An antibody that covers a mixture of charged and nonpolar groups faces a chemical trade-off: shielding hydrocarbon from water pays, but stripping water from a charge or a backbone amide costs energy unless a new partner is supplied. A site formed by the helices and loops of a bacterial DUF1858 domain-containing protein posed this problem for a series of antibody Fv variants. All structures were modelled, and computation rather than measurement decided whether a mutation strengthened binding, weakened it or left it alone.

Target sequence: MTEAEIRGSTTIVELLKRYPDGRAARLMSDLNWACAHCGGAFHEPLTMAAKRHARDPMAVLHAFRALEQGGPSPDQVEAARRMVE

Starting Fv: VH: QITLKESGPTLVKPTQTLTLTCTVSGFSLTGSYVNWIRQPPGKALEWLGVIFAYGGTGYNAAFMSRLTITKDNSKNQVVLTMNNMDPVDTATYYCARMEFLGDSSVFGYWGQGTLVTVSS VL: DIQMTQSPSSLSASVGDRVTITCKASQDIGYFLAWYQQKPGKAPKLLIYDASSRHTGVPDRFSGSGYGTDFTFTISSLQPEDIATYFCQQTLDSHSTFGQGTKLEIK

This is the structural model for those sequences.
């Protein structure tokens, strides 16, 4: 039933498998994450993917954690999409 | 079983280019994030940069004009190149493999470090 | 850059004492903080991640707490083998930054 909470160490492939209805893939698309097929893309931890896309790891975690509860909200998506320095 | 080891010159003259090699064993560079971190004598650790599993890089802005990190996955080597060395660059240089624990990206595996002295 | 400020810079304590070290971040980092132990001539060893979670094999006398900008690392009962320098690291930004360290000595 419920898996362990999504963590920064959760990989992209684990997220995709956890939500076979495509909600994780749609969120990644909403974040403008280019899902180019490459050797390590599926095995990348969530917080590393966030950092590689110059995103706030806390905001990204909140957005993906909201998937189980029918989110994320538009505000959560915007916070996770904002580029950080 | 997992090991990293830094190798290269221990003495470099000012203005010269430093090249250090991190040789890894017990894991694959194609799935790993290897960082270079230095520690001047008696001072804080200073992150230099990371090479990503895919071969992209991220650099500390203070060093990015003179710093390059590359790797050769088949040789299990990550290479640091740092141009225009100065005596303030004297430090122990470490390579470290990033671990992902809970929500954190941390440095769980370190090489033994190599002291590089920059002196005339 | 997120700057990490540790205090004290050095400290001397007796075996069995409770030791407390603090880190302050220049901005809110949530719980994205780690603590390391570094013995002379050695690379750092990870002790605590996510502000309060002990890494595998770390004795339970080592603990961490805090959220936001103020963080505390505690050794509940100091042992002779705990002589080292201790560092915090913020783990939020890809540009990792470290505290300057606290050198711990036994009286």
């Amino acid at each position: 039933m419920t898996e362990a909470e999504i963590r920064g160490s959760t990989t992209i492939v684990e997220l995709l498998k956890r939500y076979p209805d495509g909600r994780a893939a749609r969120l990644m698309s909403d974040l403008n994450w280019a899902c180019a097929h490459c050797g390590g893309a599926f095995h990348e931890p969530l917080t590393m993917a966030a950092k590689r896309h110059a995103r706030d790891p806390m905001a990204v975690l909140h957005a993906f954690r909201a998937l189980e509860q029918g989110g994320p909200s538009p505000d959560q998506v915007e916070a996770a999409r904002r580029m950080v320095e | 079983q997992i090991t990293l080891k830094e190798s290269g010159p221990t003495l470099v003259k000012p203005t010269q280019t430093l090249t250090l090699t991190c040789t890894v064993s017990g894991f694959s560079l194609t799935g790993s994030y290897v960082n270079w971190i230095r520690q001047p004598p008696g001072k804080a650790l200073e992150w230099l940069g990371v090479i990503f599993a895919y071969g992209g890089t991220g650099y500390n802005a203070a060093f990015m004009s003179r710093l390059t990190i590359t790797k050769d996955n088949s040789k299990n080597q990550v290479v640091l190149t740092m141009n225009n060395m100065d005596p303030v660059d004297t430090a122990t240089y470490y390579c470290a493999r990033m671990e992902f624990l809970g929500d954190s990206s941390v440095f769980g595996y370190w090489g033994q470090g190599t002291l590089v002295t920059v002196s005339s | 850059d997120i700057q990490m400020t540790q205090s004290p810079s050095s400290l001397s304590a007796s075996v069995g004492d409770r030791v407390t070290i603090t880190c302050k971040a220049s901005q809110d980092i949530g719980y994205f903080l780690a603590w390391y132990q570094q013995k002379p001539g050695k690379a750092p060893k990870l002790l605590i991640y996510d502000a309060s979670s002990r890494h595998t094999g770390v004795p339970d006398r080592f603990s961490g707490s805090g959220y936001g900008t103020d963080f505390t690392f505690t050794i509940s009962s100091l042992q002779p083998e705990d002589i080292a320098t201790y560092f915090c690291q913020q783990t939020l930004d890809s540009h990792s930054t470290f505290g300057q360290g606290t050198k711990l000595e036994i009286k």

Antibody residues are marked HC (heavy chain) or LC (light chain) and numbered sequentially along each chain. Unmarked residues belong to the target.

In the starting model, HC Tyr33, HC Met98 and HC Phe100 gathered around Met48, while LC Phe32 and LC Leu92 covered Pro57 and Met58. HC Gly102 paired with the backbone of Gly8 and Ser9, and HC Ser105 and the backbone of LC Thr91 hydrogen-bonded to Lys51. This Fv was the initial baseline, the running best against which each design was compared.

The first design, HC Y54D, was expected to be a stronger binder. The CDR-H2 tyrosine had lain against Gly40, Ala41, Glu44 and Arg52 and hydrogen-bonded to the Gly40 backbone. Aspartate replaced this spread of contacts with a salt bridge to Arg52, and HC Phe52 gained contact with Met48. Pairing with the arginine's charge was apparently worth more than covering it with a ring. The mutation entered the baseline.

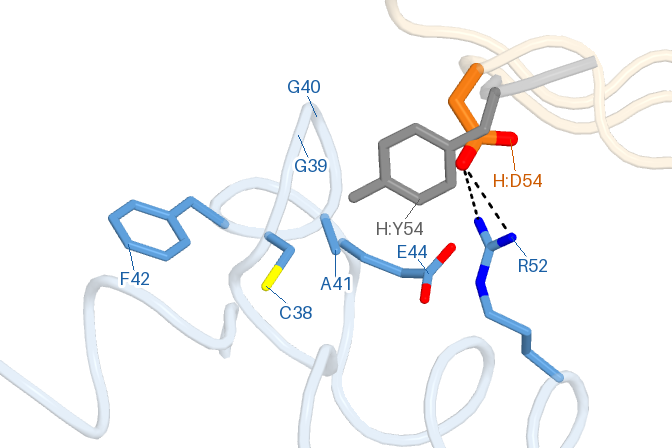
HC Y54D is shown near Gly40, Glu44 and Arg52, with the old side chain gray, the new one orange and target residues blue. Throughout, dashed lines are the polar contacts of just the one model drawn; the description keeps to bonds found in a majority of the models.

LC D93T, in CDR-L3, was computed to be favorable. Aspartate had only grazed Lys51, threonine only grazed Lys51 and Glu85, and neighboring LC Ser94 lost its packing against Lys51. These contacts did not explain the gain, although removing a negative charge near Glu85 may have helped. Threonine was carried forward.

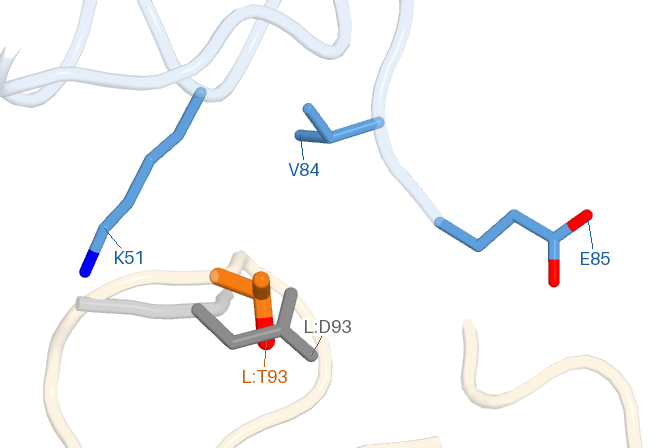
LC D93T is shown with Lys51, Val84 and Glu85.

LC T93Q left predicted binding about the same. Despite its greater reach, glutamine made the same glancing contacts with Lys51 and Glu85, suggesting that this edge of the site offered a longer polar group little to hold. The baseline kept threonine.

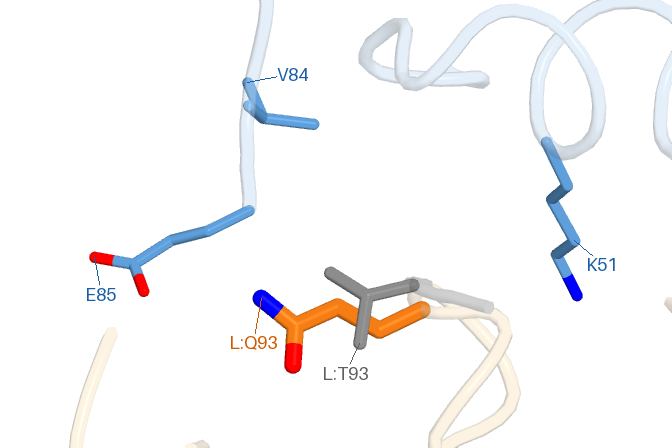
Lys51, Val84 and Glu85 are drawn around LC T93Q.

The combination HC D54S + HC D103Y + LC Y31E was a far poorer predicted binder. In the baseline, HC Asp54 paired with Arg52, HC Asp103 in CDR-H3 formed salt bridges to Arg7 and Arg65, and LC Tyr31 in CDR-L1 brushed Leu61 and Arg65. The variant could not be placed reliably on the target, so its contacts were unknown. Depriving the arginines of their partners was a plausible cause, but no single mutation could be blamed, and none was kept.

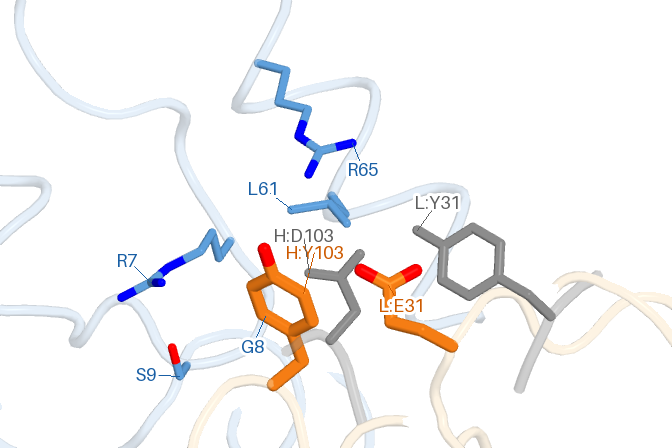
HC D103Y and LC Y31E are shown with Arg7, Gly8, Ser9, Leu61 and Arg65.

HC D103W alone was computed to be highly unfavorable. Besides bridging Arg7 and Arg65, the aspartate had touched Leu61, hydrogen-bonded to the Gly8 backbone and used its own backbone to bond with Thr47. With tryptophan, no dependable binding arrangement emerged. A bulky, neutral indole presumably could not stand in for a compact carboxylate between positive charges, and aspartate stayed.

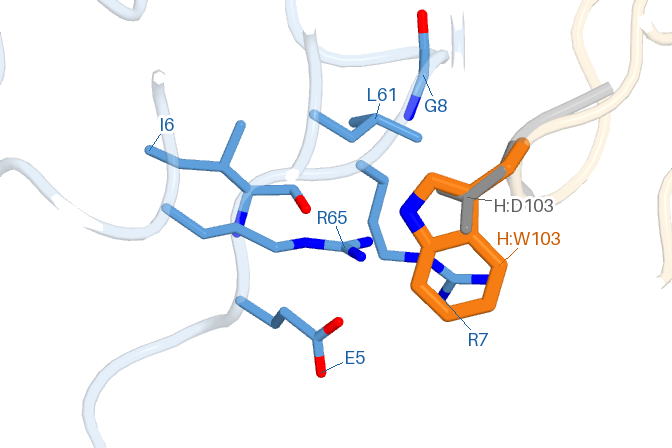
HC D103W is overlaid on the baseline pose beside Arg7, Gly8, Leu61 and Arg65.

HC F52H made little difference to expected binding. The CDR-H2 phenylalanine had rested against Met48 and Arg52. Histidine stayed against Arg52 and added a hydrogen bond to it, but gave up Met48. Packing was also lost between HC Tyr33 and Glu44 and between HC Met98 and Met48. The polar gain seemed to offset the lost packing and no more, so the baseline was unchanged.

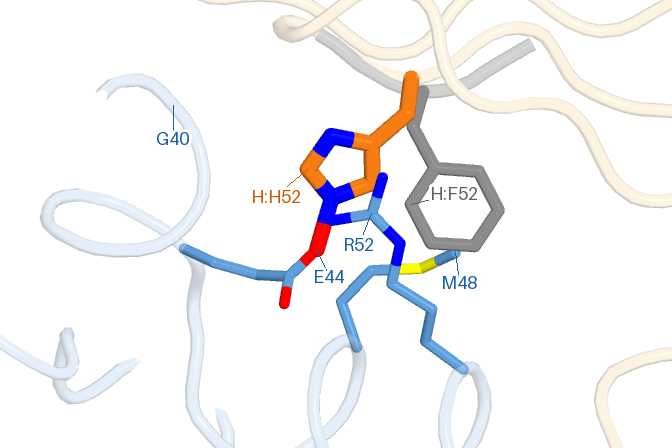
HC F52H appears with Gly40, Glu44, Met48 and Arg52.

The design LC G30Y + LC Y31E + LC T93V was expected to be a weaker binder. LC Tyr30 settled against Met58, which glycine had scarcely reached. LC Glu31 traded faint contacts with Leu61 and Arg65 for a faint one with Met58, and LC Val93 remained peripheral, near Lys51 and Val84. Nothing in these contacts clearly accounted for the decline, and the set was dropped.

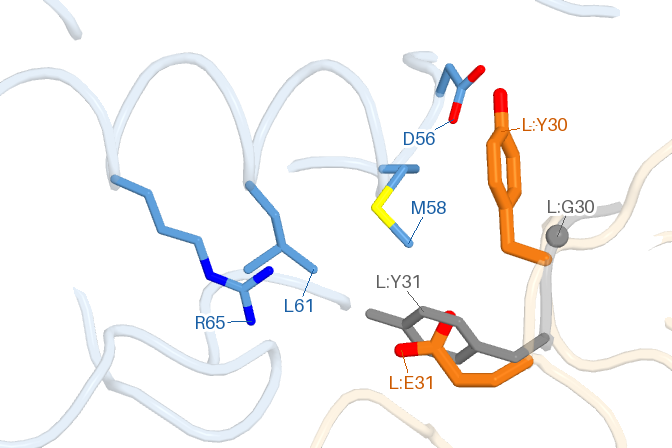
LC G30Y and LC Y31E are shown with Asp56, Met58, Leu61 and Arg65.

LC G30L gave a much poorer predicted binder. The CDR-L1 glycine had only a marginal contact with Met58 to lose, yet the leucine variant yielded no trustworthy model of the complex. A branched aliphatic side chain may have fitted poorly in this loop, though no contact established that. Glycine remained in the baseline.

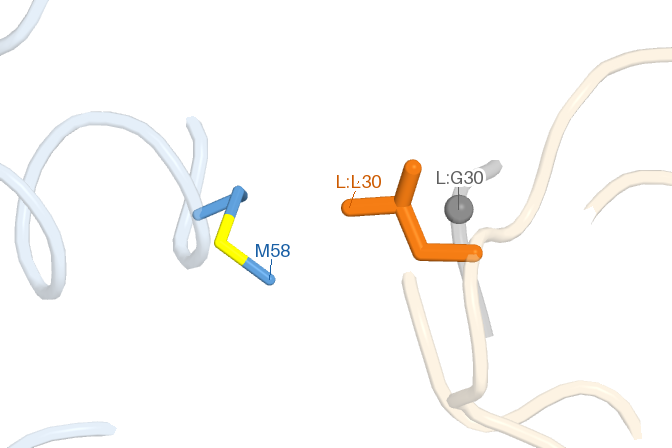
LC G30L is drawn beside Met58.

The mutation LC S94L was computed to be favorable. Serine had hydrogen-bonded to the Lys51 backbone, whereas leucine packed against that residue. Elsewhere, LC Tyr31 gained contact with Met58 and HC Gly102 lost a backbone hydrogen bond to Ser9. Lysine carries its charge at the end of a hydrocarbon chain, and leucine probably profited from covering that nonpolar stretch. This design became the baseline.

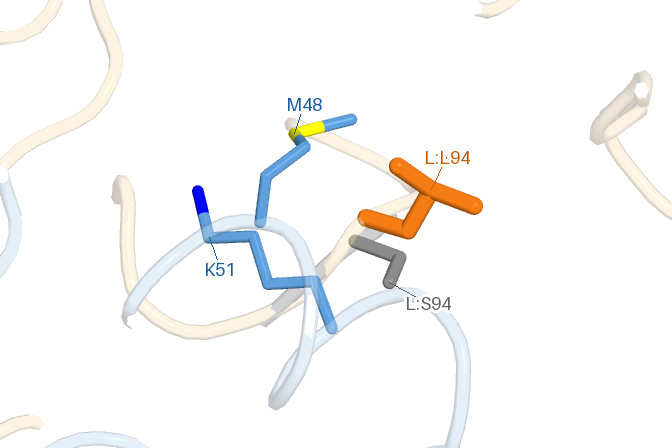
LC S94L is shown with Met48 and Lys51.

With HC D103W + LC L92Y + LC L94R, the Fv was expected to be a far weaker binder. The mutations removed the partner of Arg7 and Arg65 and replaced the leucines lying on Pro57 and Lys51. The resulting pose was too uncertain to interpret. HC D103W had been very unfavorable by itself and could have sufficed here, so little could be concluded about the LC mutations. All three were discarded.

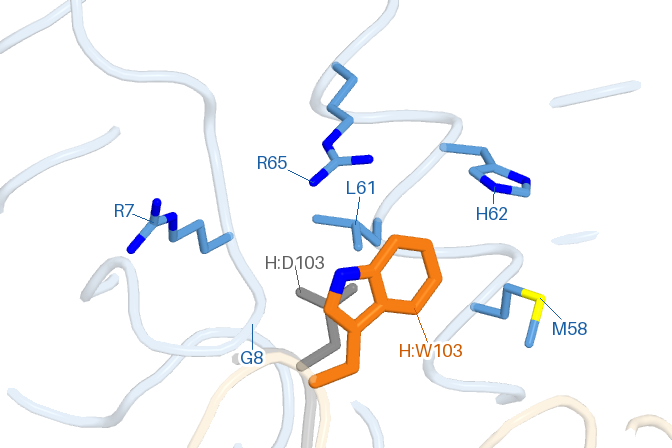
HC D103W is shown among Arg7, Gly8, Met58, Leu61, His62 and Arg65.

LC T93V was computed to be roughly neutral. Like threonine, valine skimmed Lys51 and Val84, and it also brushed Glu85. HC Gly102 regained its bond to Ser9, while HC Asp54 lost a contact with Gly40. The similar showing of threonine, glutamine and valine supported the idea that the earlier gain here came from removing aspartate. Threonine was retained.

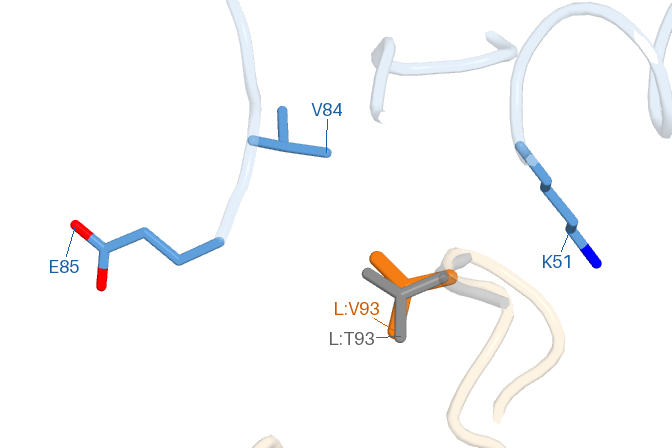
LC T93V appears alongside Lys51, Val84 and Glu85.

HC G102D + LC G30Y produced a better predicted binder. HC Asp102 preserved glycine's backbone pairing with Gly8, added backbone hydrogen bonds to Ser9 and leaned against Arg7. Where LC Gly30 had made no lasting contact, tyrosine covered Asp56 and Met58 and hydrogen-bonded to Asp56. Either mutation could have supplied the gain, and both joined the baseline. The result also cast suspicion on LC Y31E in the earlier LC triple mutant, although that mutation was never tested alone.

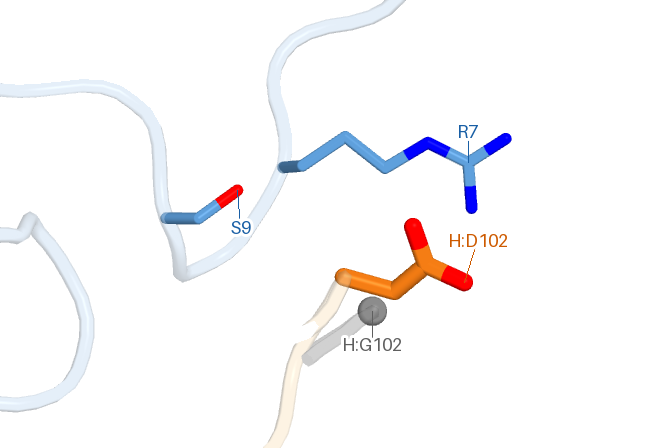
HC G102D is shown with Arg7 and Ser9.

LC F32N + LC T91K was computed to be strongly unfavorable. The phenylalanine ring had covered Pro57 and Met58, but asparagine hardly reached Met58. LC Lys91 kept the backbone hydrogen bond to Lys51 while bringing another positive charge into its neighborhood. HC Phe100 gained contact with Thr47, but HC Asp103 lost its bond to that residue and LC Leu94 lost contact with Met48. Uncovering the nonpolar patch, charge repulsion or both may have been responsible. Neither mutation was kept.

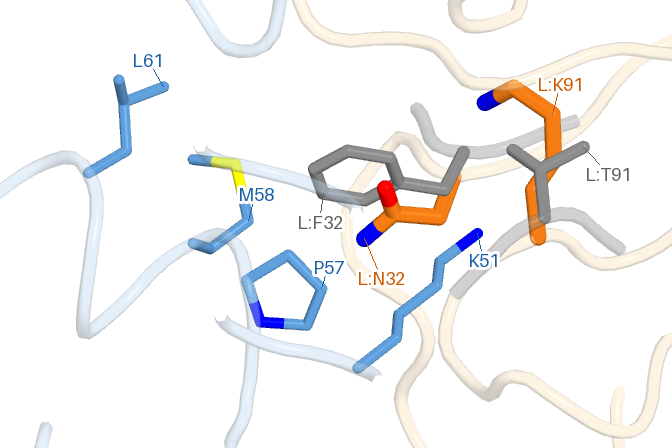
LC F32N + LC T91K is drawn with Lys51, Pro57, Met58 and Leu61.

The LC Y30M design was expected to be a much weaker binder. Methionine still lay against Met58 but lost tyrosine's packing and hydrogen bond with Asp56, and the HC Asp103 backbone bond to Thr47 also disappeared. Together with the leucine result, this suggested that nonpolar bulk alone was unsuitable here, whereas a ring bearing a hydroxyl could serve both Met58 and Asp56. Tyrosine stayed in the baseline.

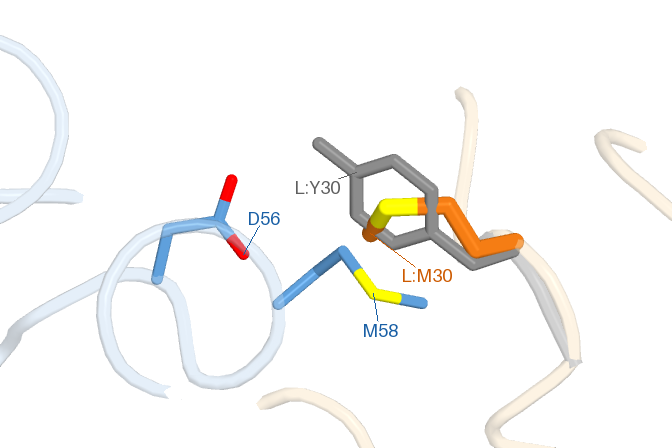
Asp56 and Met58 are shown next to LC Y30M.

HC M98D + HC D102G + LC L92H was a better predicted binder. HC Asp98 largely gave up methionine's contact with Met48. Returning to HC Gly102 removed packing against Arg7 but preserved the backbone bonds to Gly8 and Ser9, and HC Asp103 regained its salt bridge to Arg7. LC His92 maintained leucine's contact with Pro57 and added a hydrogen bond to Asp56. Meanwhile, HC Phe100 picked up Thr47, and contacts lapsed between HC Asp54 and Gly40 and between LC Leu94 and Met48. The added polar pairings may have outweighed the lost packing, but the individual contributions could not be separated. All three mutations were adopted.

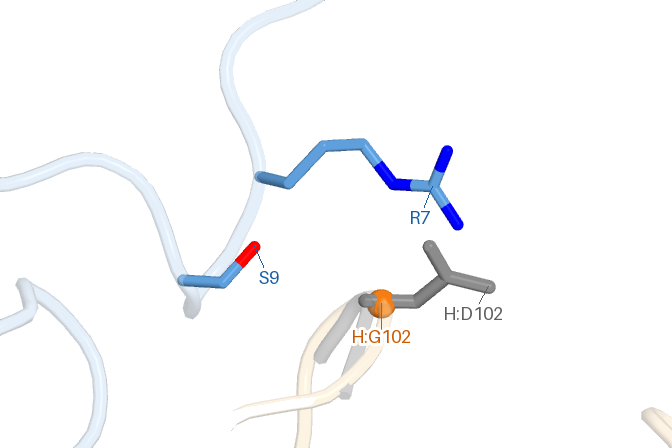
HC D102G is drawn beside Arg7 and Ser9.

This design was the best of the series, with a confidently modelled interface, and was expected to be a far stronger binder than the start. It differed from the starting Fv by HC Y54D + HC M98D + LC G30Y + LC L92H + LC D93T + LC S94L.

Final Fv: VH: QITLKESGPTLVKPTQTLTLTCTVSGFSLTGSYVNWIRQPPGKALEWLGVIFADGGTGYNAAFMSRLTITKDNSKNQVVLTMNNMDPVDTATYYCARDEFLGDSSVFGYWGQGTLVTVSS VL: DIQMTQSPSSLSASVGDRVTITCKASQDIYYFLAWYQQKPGKAPKLLIYDASSRHTGVPDRFSGSGYGTDFTFTISSLQPEDIATYFCQQTHTLHSTFGQGTKLEIK

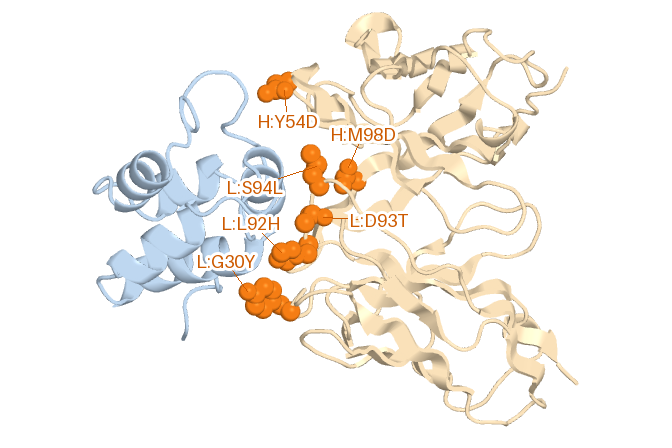
The whole final complex is shown with the target pale blue, the antibody pale orange and side chains that differ from the start as orange spheres.

Overall, the predictions favored small acidic side chains opposite the target's arginines: HC Asp103 for Arg7 and Arg65, and HC Asp54 for Arg52. The preferred models covered nonpolar patches with aromatic rings, placing HC Tyr33, HC Phe52 and HC Phe100 around Met48, LC Phe32 over Pro57 and Met58, and LC Tyr31 on Met58. Where that surface met Asp56, they favored a hydrogen-bonding ring, clearly at LC Tyr30 and more tentatively at LC His92. Lys51 was served by nonpolar packing from LC Leu94 and hydrogen bonds from HC Ser105 and the LC Thr91 backbone, while Gly8 and Ser9 could be engaged by the backbone of HC Gly102.

Histidine was tolerated at HC position 52, as was each neutral residue tried at LC position 93. The predictions disfavored tryptophan at HC position 103, leucine or methionine at LC position 30 and aspartate at LC position 93. They also argued for caution with LC Y31E, LC F32N and LC T91K, although these were seen only in unfavorable combinations.